# Reviewing a nanobody interface with bacterial arsenate reductase

The site on this bacterial arsenate reductase posed a mixed chemical problem. Long, charged arginines lay among leucine, methionine and valine side chains and exposed backbone, so a binder had to accommodate charge, nonpolar surface and hydrogen-bonding groups close together.

Target sequence: MSDITIYHNPRCSKSRATLALLQERGVSPAIVLYLDDPPDARELTDLLRKLGMRATQLVRRGEADYKAGGLDRESSDEQVLAAMAKHPKLIERPIVVRGERAVLGRPPENVLALLGE

Starting nanobody: QVQLQESGGGLVQAGGSLRLSCAASGRTSSIQNVGWFRQAPGKEREFVAAIFLSDGYTNYADSVKGRFTISRDNAKNTVYLQMNSLKPEDTAVYYCAARLAEIIGGPYAYWGQGTQVTVSS

Computed backbone of the complex, before any changes:
Amino acid sequence: MSDITIYHNPRCSKSRATLALLQERGVSPAIVLYLDDPPDARELTDLLRKLGMRATQLVRRGEADYKAGGLDRESSDEQVLAAMAKHPKLIERPIVVRGERAVLGRPPENVLALLGE
Amino acid sequence: QVQLQESGGGLVQAGGSLRLSCAASGRTSSIQNVGWFRQAPGKEREFVAAIFLSDGYTNYADSVKGRFTISRDNAKNTVYLQMNSLKPEDTAVYYCAARLAEIIGGPYAYWGQGTQVTVSS
């Protein structure tokens, strides 16, 4: 197992492209199918720290669960975090983690910053 | 374009304190957050702390919580890392890095040259 993990959705083109790029570089990442095995609030907090992102930046606002969960542009980071833990479809993907660093694979090439350093 | 320059590294005894500075120049209004990273010989570069420049929100690696404090002086375009209760395992080259507001979820795009911190027992 490599020291790289990808939070992956096989139905997402950016997630597939990011995984493919890692594999082209000889990396066999641990794959988390986060819709089947969702991160809890503590794991999401750690991911946001590693990403250097706020919860309001990671959430997918276009998902039905966003409005159905009562979220809007005035929602706090705490409210958004709780919603993503409860409704993992709200989590933007893919997230690629190496140790204490992470990037969002949008575009997929962001993952290259985790390699070789 | 953003340029970063670290200063304040040096040799210090265990239990001591040191303050690092990261001076930013260029398009400083494009910076979302500044992070400190460190790399010990033979180890991978690791995250230490970060601060969001707009509202001062901070986060820390578990290994430094309670001992290190990151802060900012927006008027000087400078971010500081106050390192207290230093331990030999804090010995590393410390780098500051900037993540741009325009690339959400992207990597730290600009890096300083690094400053050596050595903690003797």
């Amino acid at each position: 197992m490599s020291d790289i993990t990808i939070y992956h959705n096989p139905r997402c083109s950016k997630s597939r492209a990011t995984l493919a790029l890692l594999q082209e570089r000889g990396v066999s990442p641990a794959i988390v199918l986060y819709l089947d095995d969702p991160p809890d609030a503590r794991e999401l907090t750690d991911l946001l720290r590693k990403l250097g992102m706020r919860a309001t930046q990671l959430v997918r606002r276009g998902e039905a669960d966003y409005k159905a969960g009562g979220l809007d542009r005035e929602s706090s980071d705490e409210q958004v975090l709780a919603a993503m833990a409860k409704h993992p479809k709200l989590i933007e993907r893919p997230i690629v983690v190496r140790g204490e660093r992470a990037v969002l694979g949008r575009p997929p090439e962001n993952v290259l910053a985790l390699l070789g350093e | 374009q953003v340029q970063l320059q670290e200063s304040g590294g040096g040799l210090v005894q265990a239990g001591g304190s040191l303050r690092l500075s990261c001076a930013a120049s260029g398009r400083t209004s494009s910076i979302q957050n500044v992070g400190w990273f460190r790399q010990a010989p033979g180890k991978e570069r690791e995250f230490v702390a970060a601060i969001f420049l707009s509202d001062g929100y901070t986060n820390y690696a578990d290994s430094v919580k309670g001992r290190f404090t990151i802060s900012r002086d927006n008027a000087k375009n400078t971010v500081y890392l106050q390192m207290n209760s230093l331990k030999p395992e804090d010995t590393a080259v410390y780098y500051c890095a900037a993540r741009l507001a325009e690339i959400i979820g992207g990597p730290y795009a600009y890096w300083g040259q690094g400053t050596q911190v050595t903690v003797s027992s």

Residues are numbered sequentially along each chain, not by an antibody scheme. All structures and outcomes here were computed, not measured. Each mutant was compared with the parent sequence, meaning the best design up to that point.

## Q32L

Q32L probably left the binder holding the target just as tightly, and the parent sequence was retained. In CDR1, glutamine had hydrogen-bonded to target Q57, whereas leucine only grazed target G52 and Q57. A new bond from binder R99 to the target K50 backbone may have compensated.

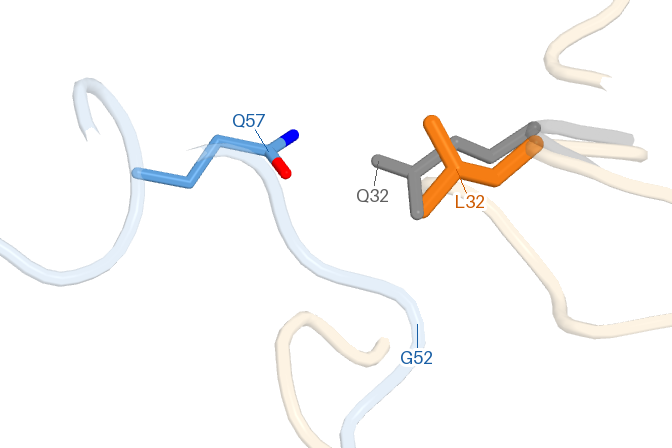
Q32L beside target G52 and Q57, with the old side chain gray, the new one orange and target residues blue. The close-ups each come from a single predicted structure, whose polar contacts are dashed; only those that persist from model to model count as bonds in the text.

## G105Y

The G105Y mutant was predicted to bind more strongly and became the parent sequence. This CDR3 glycine had offered only a backbone hydrogen bond to target L104. Tyrosine lay against target M53, L104 and R106, hydrogen-bonded to target E92 and made a backbone bond to target N110. Its broad ring plausibly covered nonpolar surface that glycine could not reach.

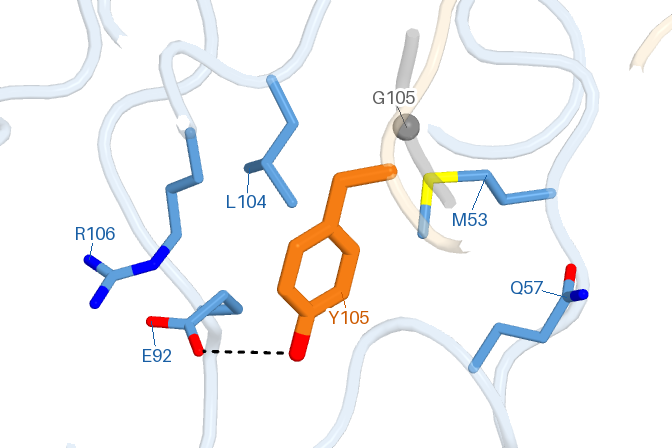
G105Y among target M53, Q57, E92, L104 and R106.

## V34T and Y105G

V34T and Y105G were made together, and the computed outcome was a decline. Binder position 34 had no steady target contact as either residue, while position 105 fell back to its lone backbone bond with target L104. Losing the ring was the likelier cause, although V34T was not tested alone.

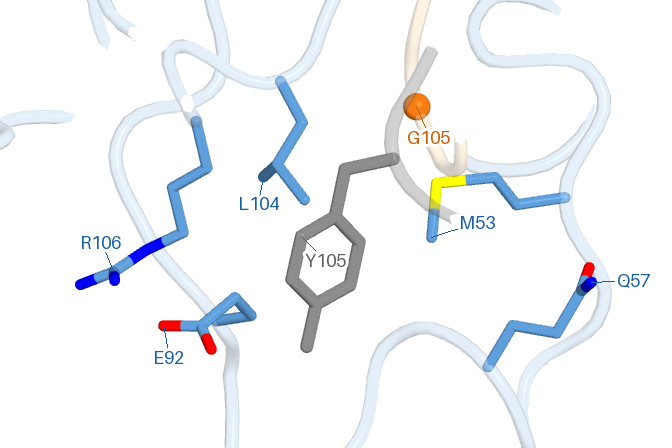
Y105G among target M53, Q57, E92, L104 and R106.

## N59D

N59D was predicted to tighten binding and was carried forward. In CDR2, asparagine had only brushed target R49, but the similarly sized aspartate formed a salt bridge with it. That pairing apparently outweighed the loss of binder D62's bridge to the same arginine and binder Y105's bond to target E92.

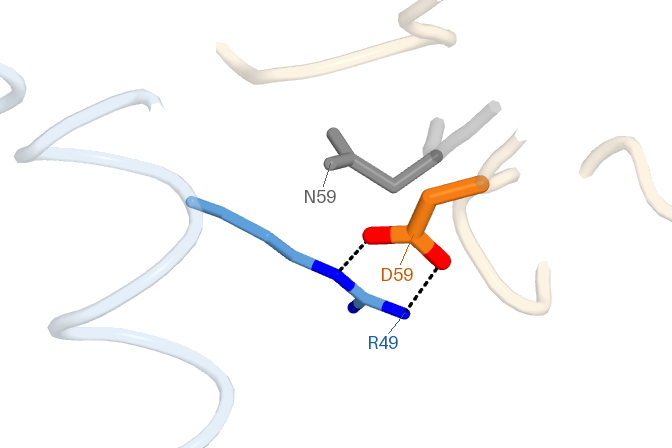
N59D beside target R49.

## G106N

The G106N mutant appeared in the models to bind far less strongly than the parent sequence. The CDR3 glycine had made only marginal contact with target L51 and N110. With asparagine, the complex could not be modelled reliably, leaving no contacts to explain the drop.

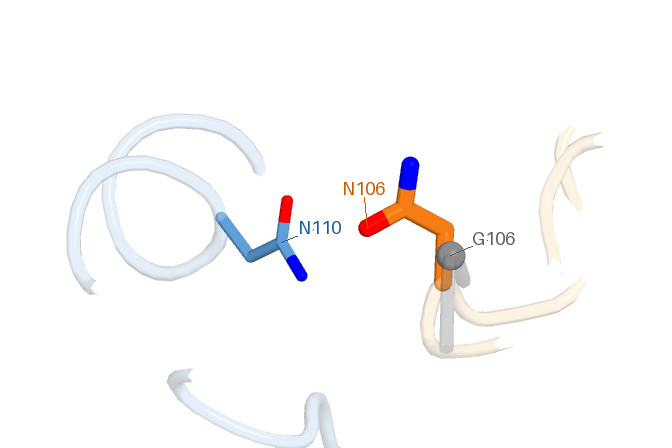
G106N near target N110.

## G106I

With G106I, the computed outcome was a steep decline. Isoleucine reached target A113, and binder P107 gained contact with target L51 and A102, but binder N33 lost its bond to the target G52 backbone. The added bulk may have shifted the loop unfavorably in this parent sequence.

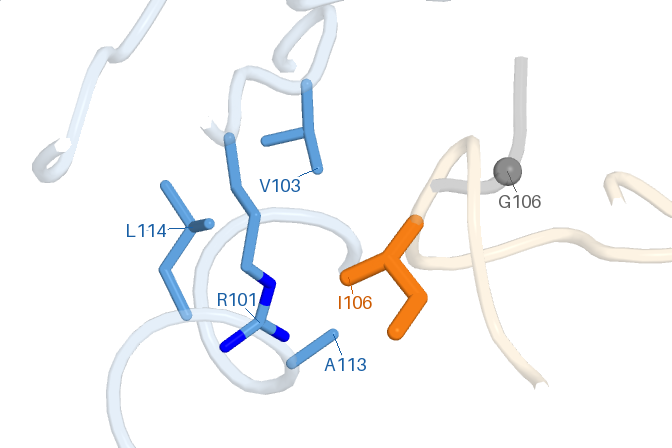
G106I with target R101, V103, A113 and L114, the old binder overlaid on the new pose.

## Q32N

Q32N probably weakened binding. Glutamine in this parent sequence only skimmed target Q57, and the shorter asparagine did the same, while binder F52 gained contact with target G52. These contacts did not explain the decline.

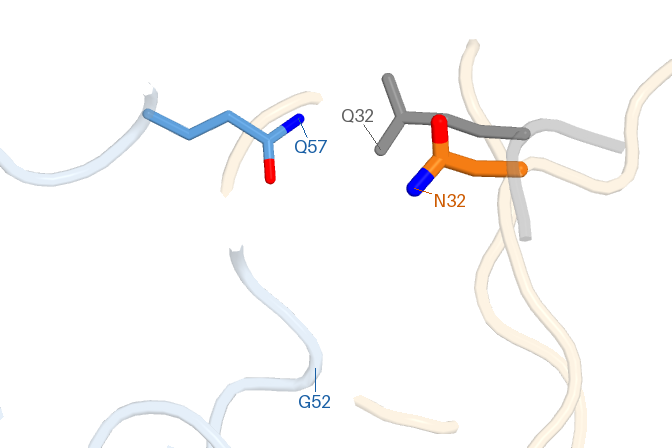
Q32N beside target G52 and Q57.

## R99H and G106I

The mutant combining R99H and G106I was predicted to bind more strongly and became the parent sequence. In CDR3, arginine had bonded to the backbone of target L51 and G52; the compact histidine kept the G52 bond and still rested against that residue. I106 now met target N110, binder I104 gained target M53 and Q57, and binder Y105 formed a backbone bond with target L104.

Since G106I alone had fared badly, histidine seemed to let the loop settle differently around the isoleucine. R99H was never tested alone, so its independent value remained unknown.

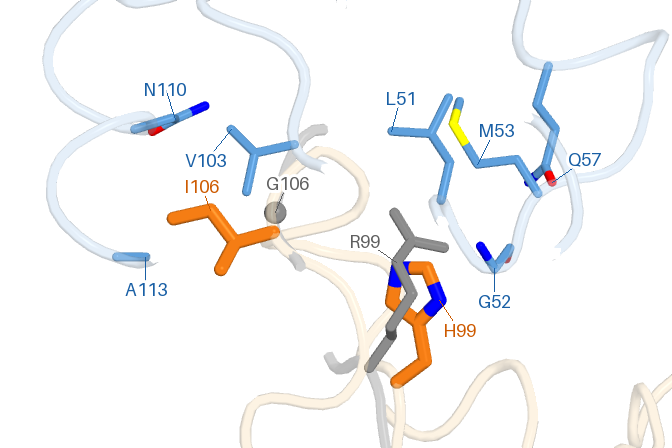
R99H and G106I with target L51, G52, M53, Q57, V103, N110 and A113.

## H99W

For H99W, the predicted result was a large loss of binding. Histidine's close fit to target G52 gave way to a complex with no dependable placement. The larger indole may have been too bulky against the target backbone.

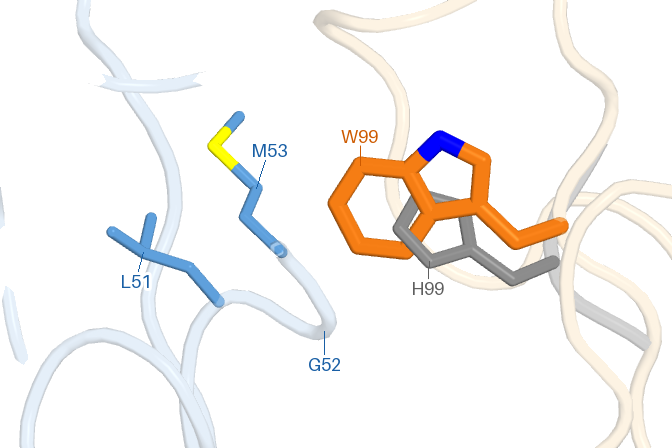
H99W beside target L51, G52 and M53.

## Y57H and Y105F

Together, Y57H and Y105F probably left binding much weaker. Histidine in CDR2 still lay against target R54, and phenylalanine kept tyrosine's contacts with target M53, L104 and R106. Elsewhere, binder D59 and Y60 lost their bonds to target R49, and binder Y108 left target G52. This suggested a wider shift that could not be assigned to either mutation.

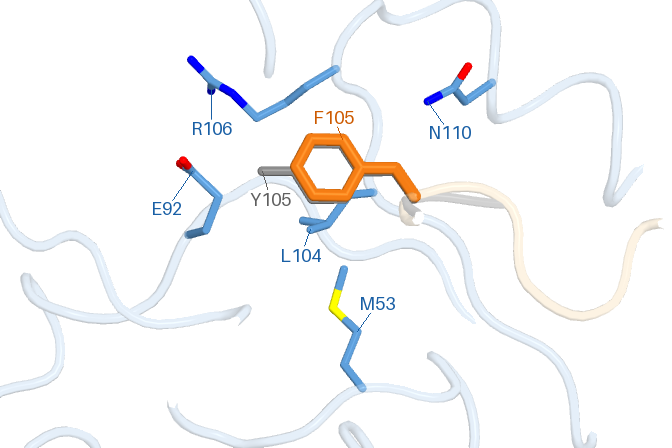
Y105F among target M53, E92, L104, R106 and N110.

## F52W

The F52W mutant was predicted to bind about as strongly as the parent sequence, which stayed in place. Tryptophan preserved this CDR2 phenylalanine's contacts with target M53 and R54 and added target G52. A larger aromatic ring thus seemed tolerable, without bringing a net gain.

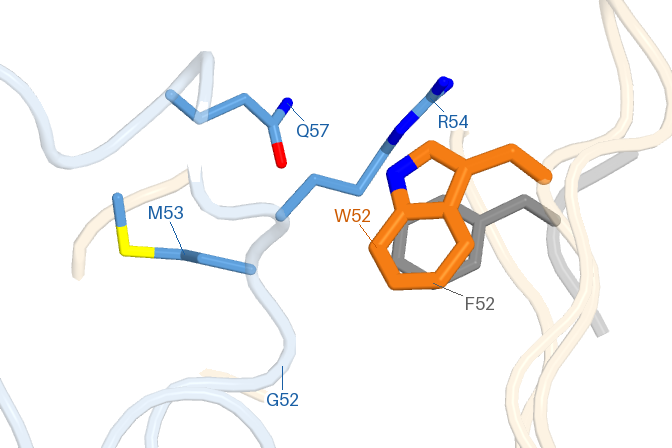
F52W against target G52, M53, R54 and Q57.

## D59K

D59K brought a sharp decline in computed binding. The salt bridge to target R49 vanished, and lysine bonded to the target M53 backbone instead. Binder Y60 also lost its backbone bond to that arginine. A positive charge was probably a poor replacement for the arginine's acidic partner.

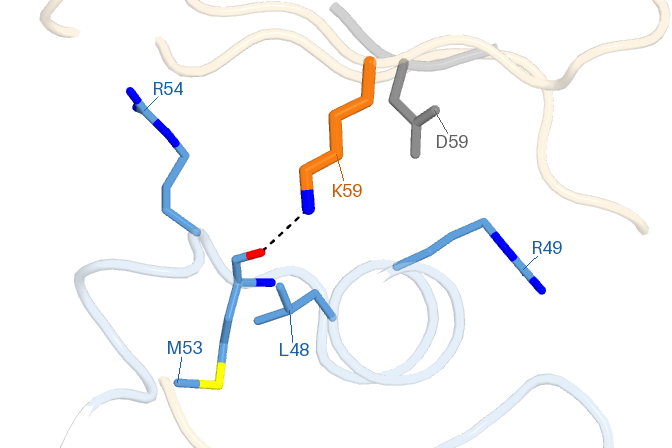
D59K near target L48, R49, M53 and R54.

## F52I

F52I probably loosened binding greatly. Phenylalanine had covered target M53 and R54, but the isoleucine mutant yielded no trustworthy arrangement. Given that tryptophan was tolerated, this position seemed to need a flat aromatic face as well as hydrophobicity.

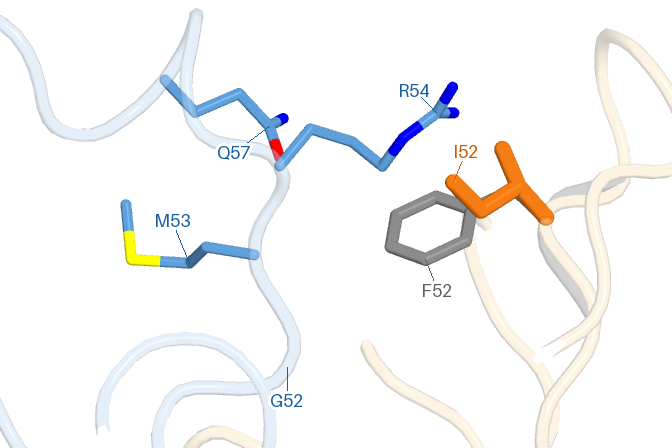
F52I overlaid on the parent pose, with target G52, M53, R54 and Q57.

## P107T

The P107T mutant was expected to bind far less strongly than the parent sequence. The CDR3 proline had nestled against target L51, A102 and V103, whereas the threonine mutant's position on the target was uncertain. Proline probably supplied both a nonpolar surface and a constrained loop shape.

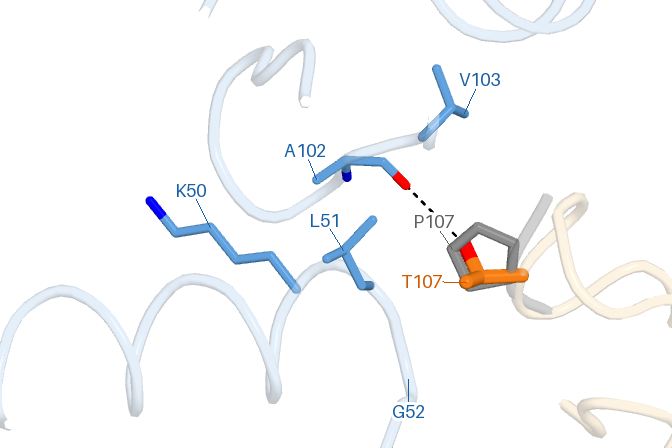
P107T near target K50, L51, G52, A102 and V103.

## D55K

For D55K, the modelled outcome was a severe decline. The CDR2 aspartate had formed a salt bridge with target R54, and no credible complex emerged with lysine. Reversing the charge presumably turned attraction into repulsion.

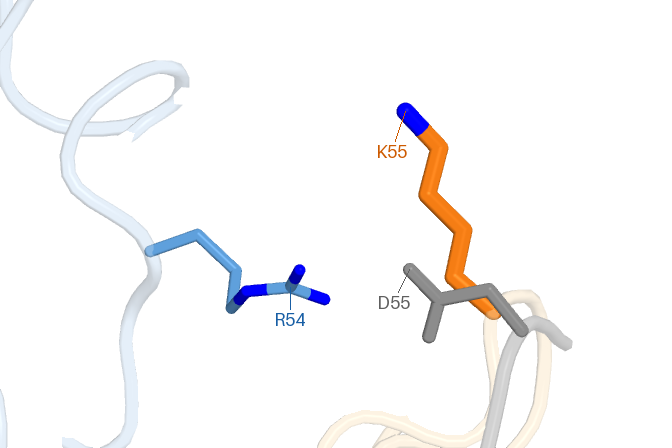
D55K overlaid on the parent pose, beside target R54.

## Y57N and Y105F

Y57N with Y105F probably left the binder holding the target far less tightly. The tyrosines had covered target R54 and the target M53, L104 and R106 patch, respectively, but the mutant could not be placed with confidence. Both pairs containing Y105F fared badly, yet both also changed binder Y57, so the cause stayed unresolved.

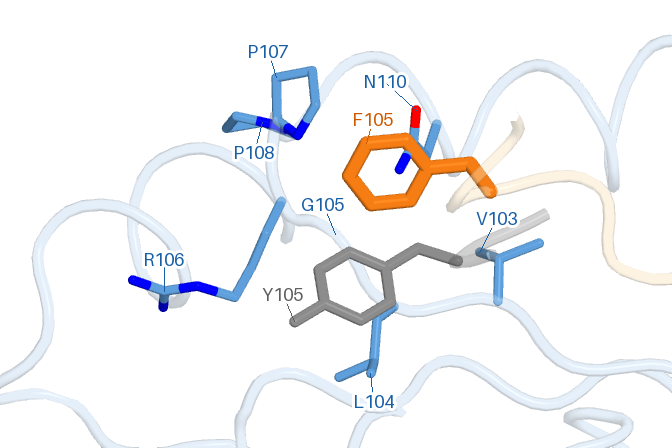
Y105F overlaid on the parent pose, near target V103, L104, R106 and N110.

## D59N

The D59N mutant was predicted to bind less strongly than the parent sequence. Asparagine made only glancing contact with target R49 where aspartate had formed a salt bridge, and binder Y60 lost its backbone bond there. The decline was milder than with lysine, consistent with a preference for negative over neutral over positive charge.

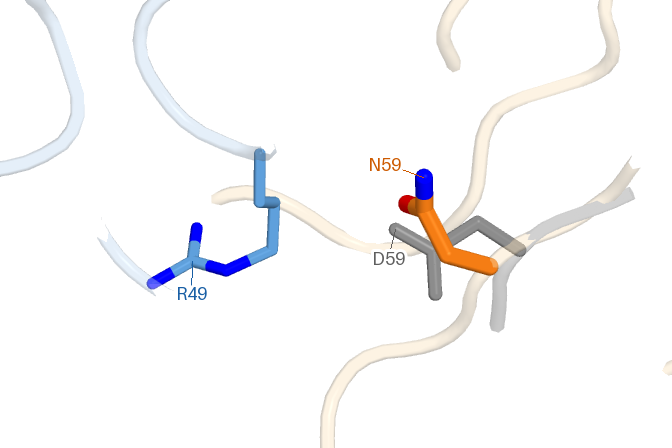
D59N beside target R49.

## H99Q

With H99Q, computed binding fell steeply. Glutamine kept histidine's contact and hydrogen bond with target G52 and added a bond to the target L51 backbone. The contacts did not account for the loss, a reminder that an extra hydrogen bond need not improve a design.

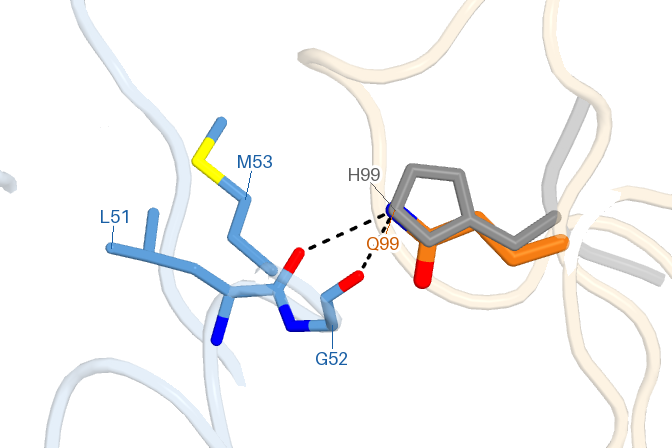
H99Q beside target L51, G52 and M53.

## F52I and Y57D

F52I and Y57D together were predicted to weaken binding greatly. Both aromatic rings that had rested against target R54 were gone, and no reliable complex was obtained. F52I alone had already caused a large decline, so the aspartate's effect was unclear beyond its failure to rescue the mutant.

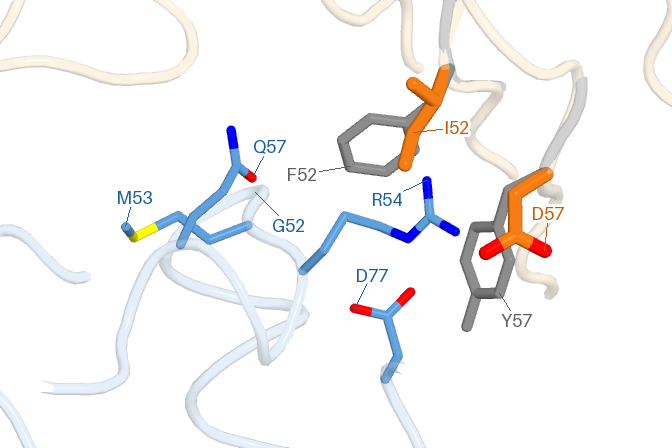
F52I and Y57D overlaid on the parent pose, with target G52, M53, R54, Q57 and D77.

## The resulting design and what the target favored

The best design carried N59D, R99H, G105Y and G106I. It was predicted to bind far better than the starting nanobody, with a confidently modelled interface.

Final sequence: QVQLQESGGGLVQAGGSLRLSCAASGRTSSIQNVGWFRQAPGKEREFVAAIFLSDGYTDYADSVKGRFTISRDNAKNTVYLQMNSLKPEDTAVYYCAAHLAEIIYIPYAYWGQGTQVTVSS

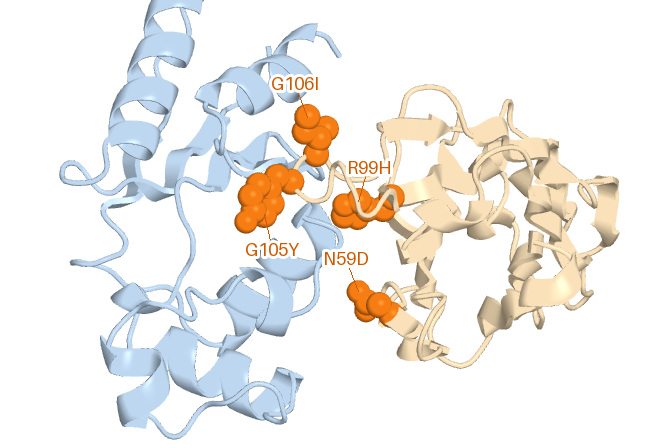
The final complex, with the target pale blue, the binder pale orange and side chains that differ from the start shown as orange spheres.

The predictions favored acidic partners for two target arginines: binder D59 for R49 and binder D55 for R54. They also favored an aromatic ring, phenylalanine or tryptophan, at binder position 52 over target M53 and R54. Binder Y57 adjoined the same arginine and seemed worth keeping, although it was never changed alone.

In CDR3, the models preferred tyrosine at 105 across target M53, L104 and R106, and proline at 107 against target L51, A102 and V103. Histidine at binder 99, against the target G52 backbone, was favored together with isoleucine at 106 and is best carried over as a pair. Binder position 32 offered no gain from either replacement.

The predictions argued against lysine opposite either target R49 or R54, removing the rings at binder 52, 105 or 107, replacing binder H99 with tryptophan or glutamine, and enlarging binder G106 while R99 remained.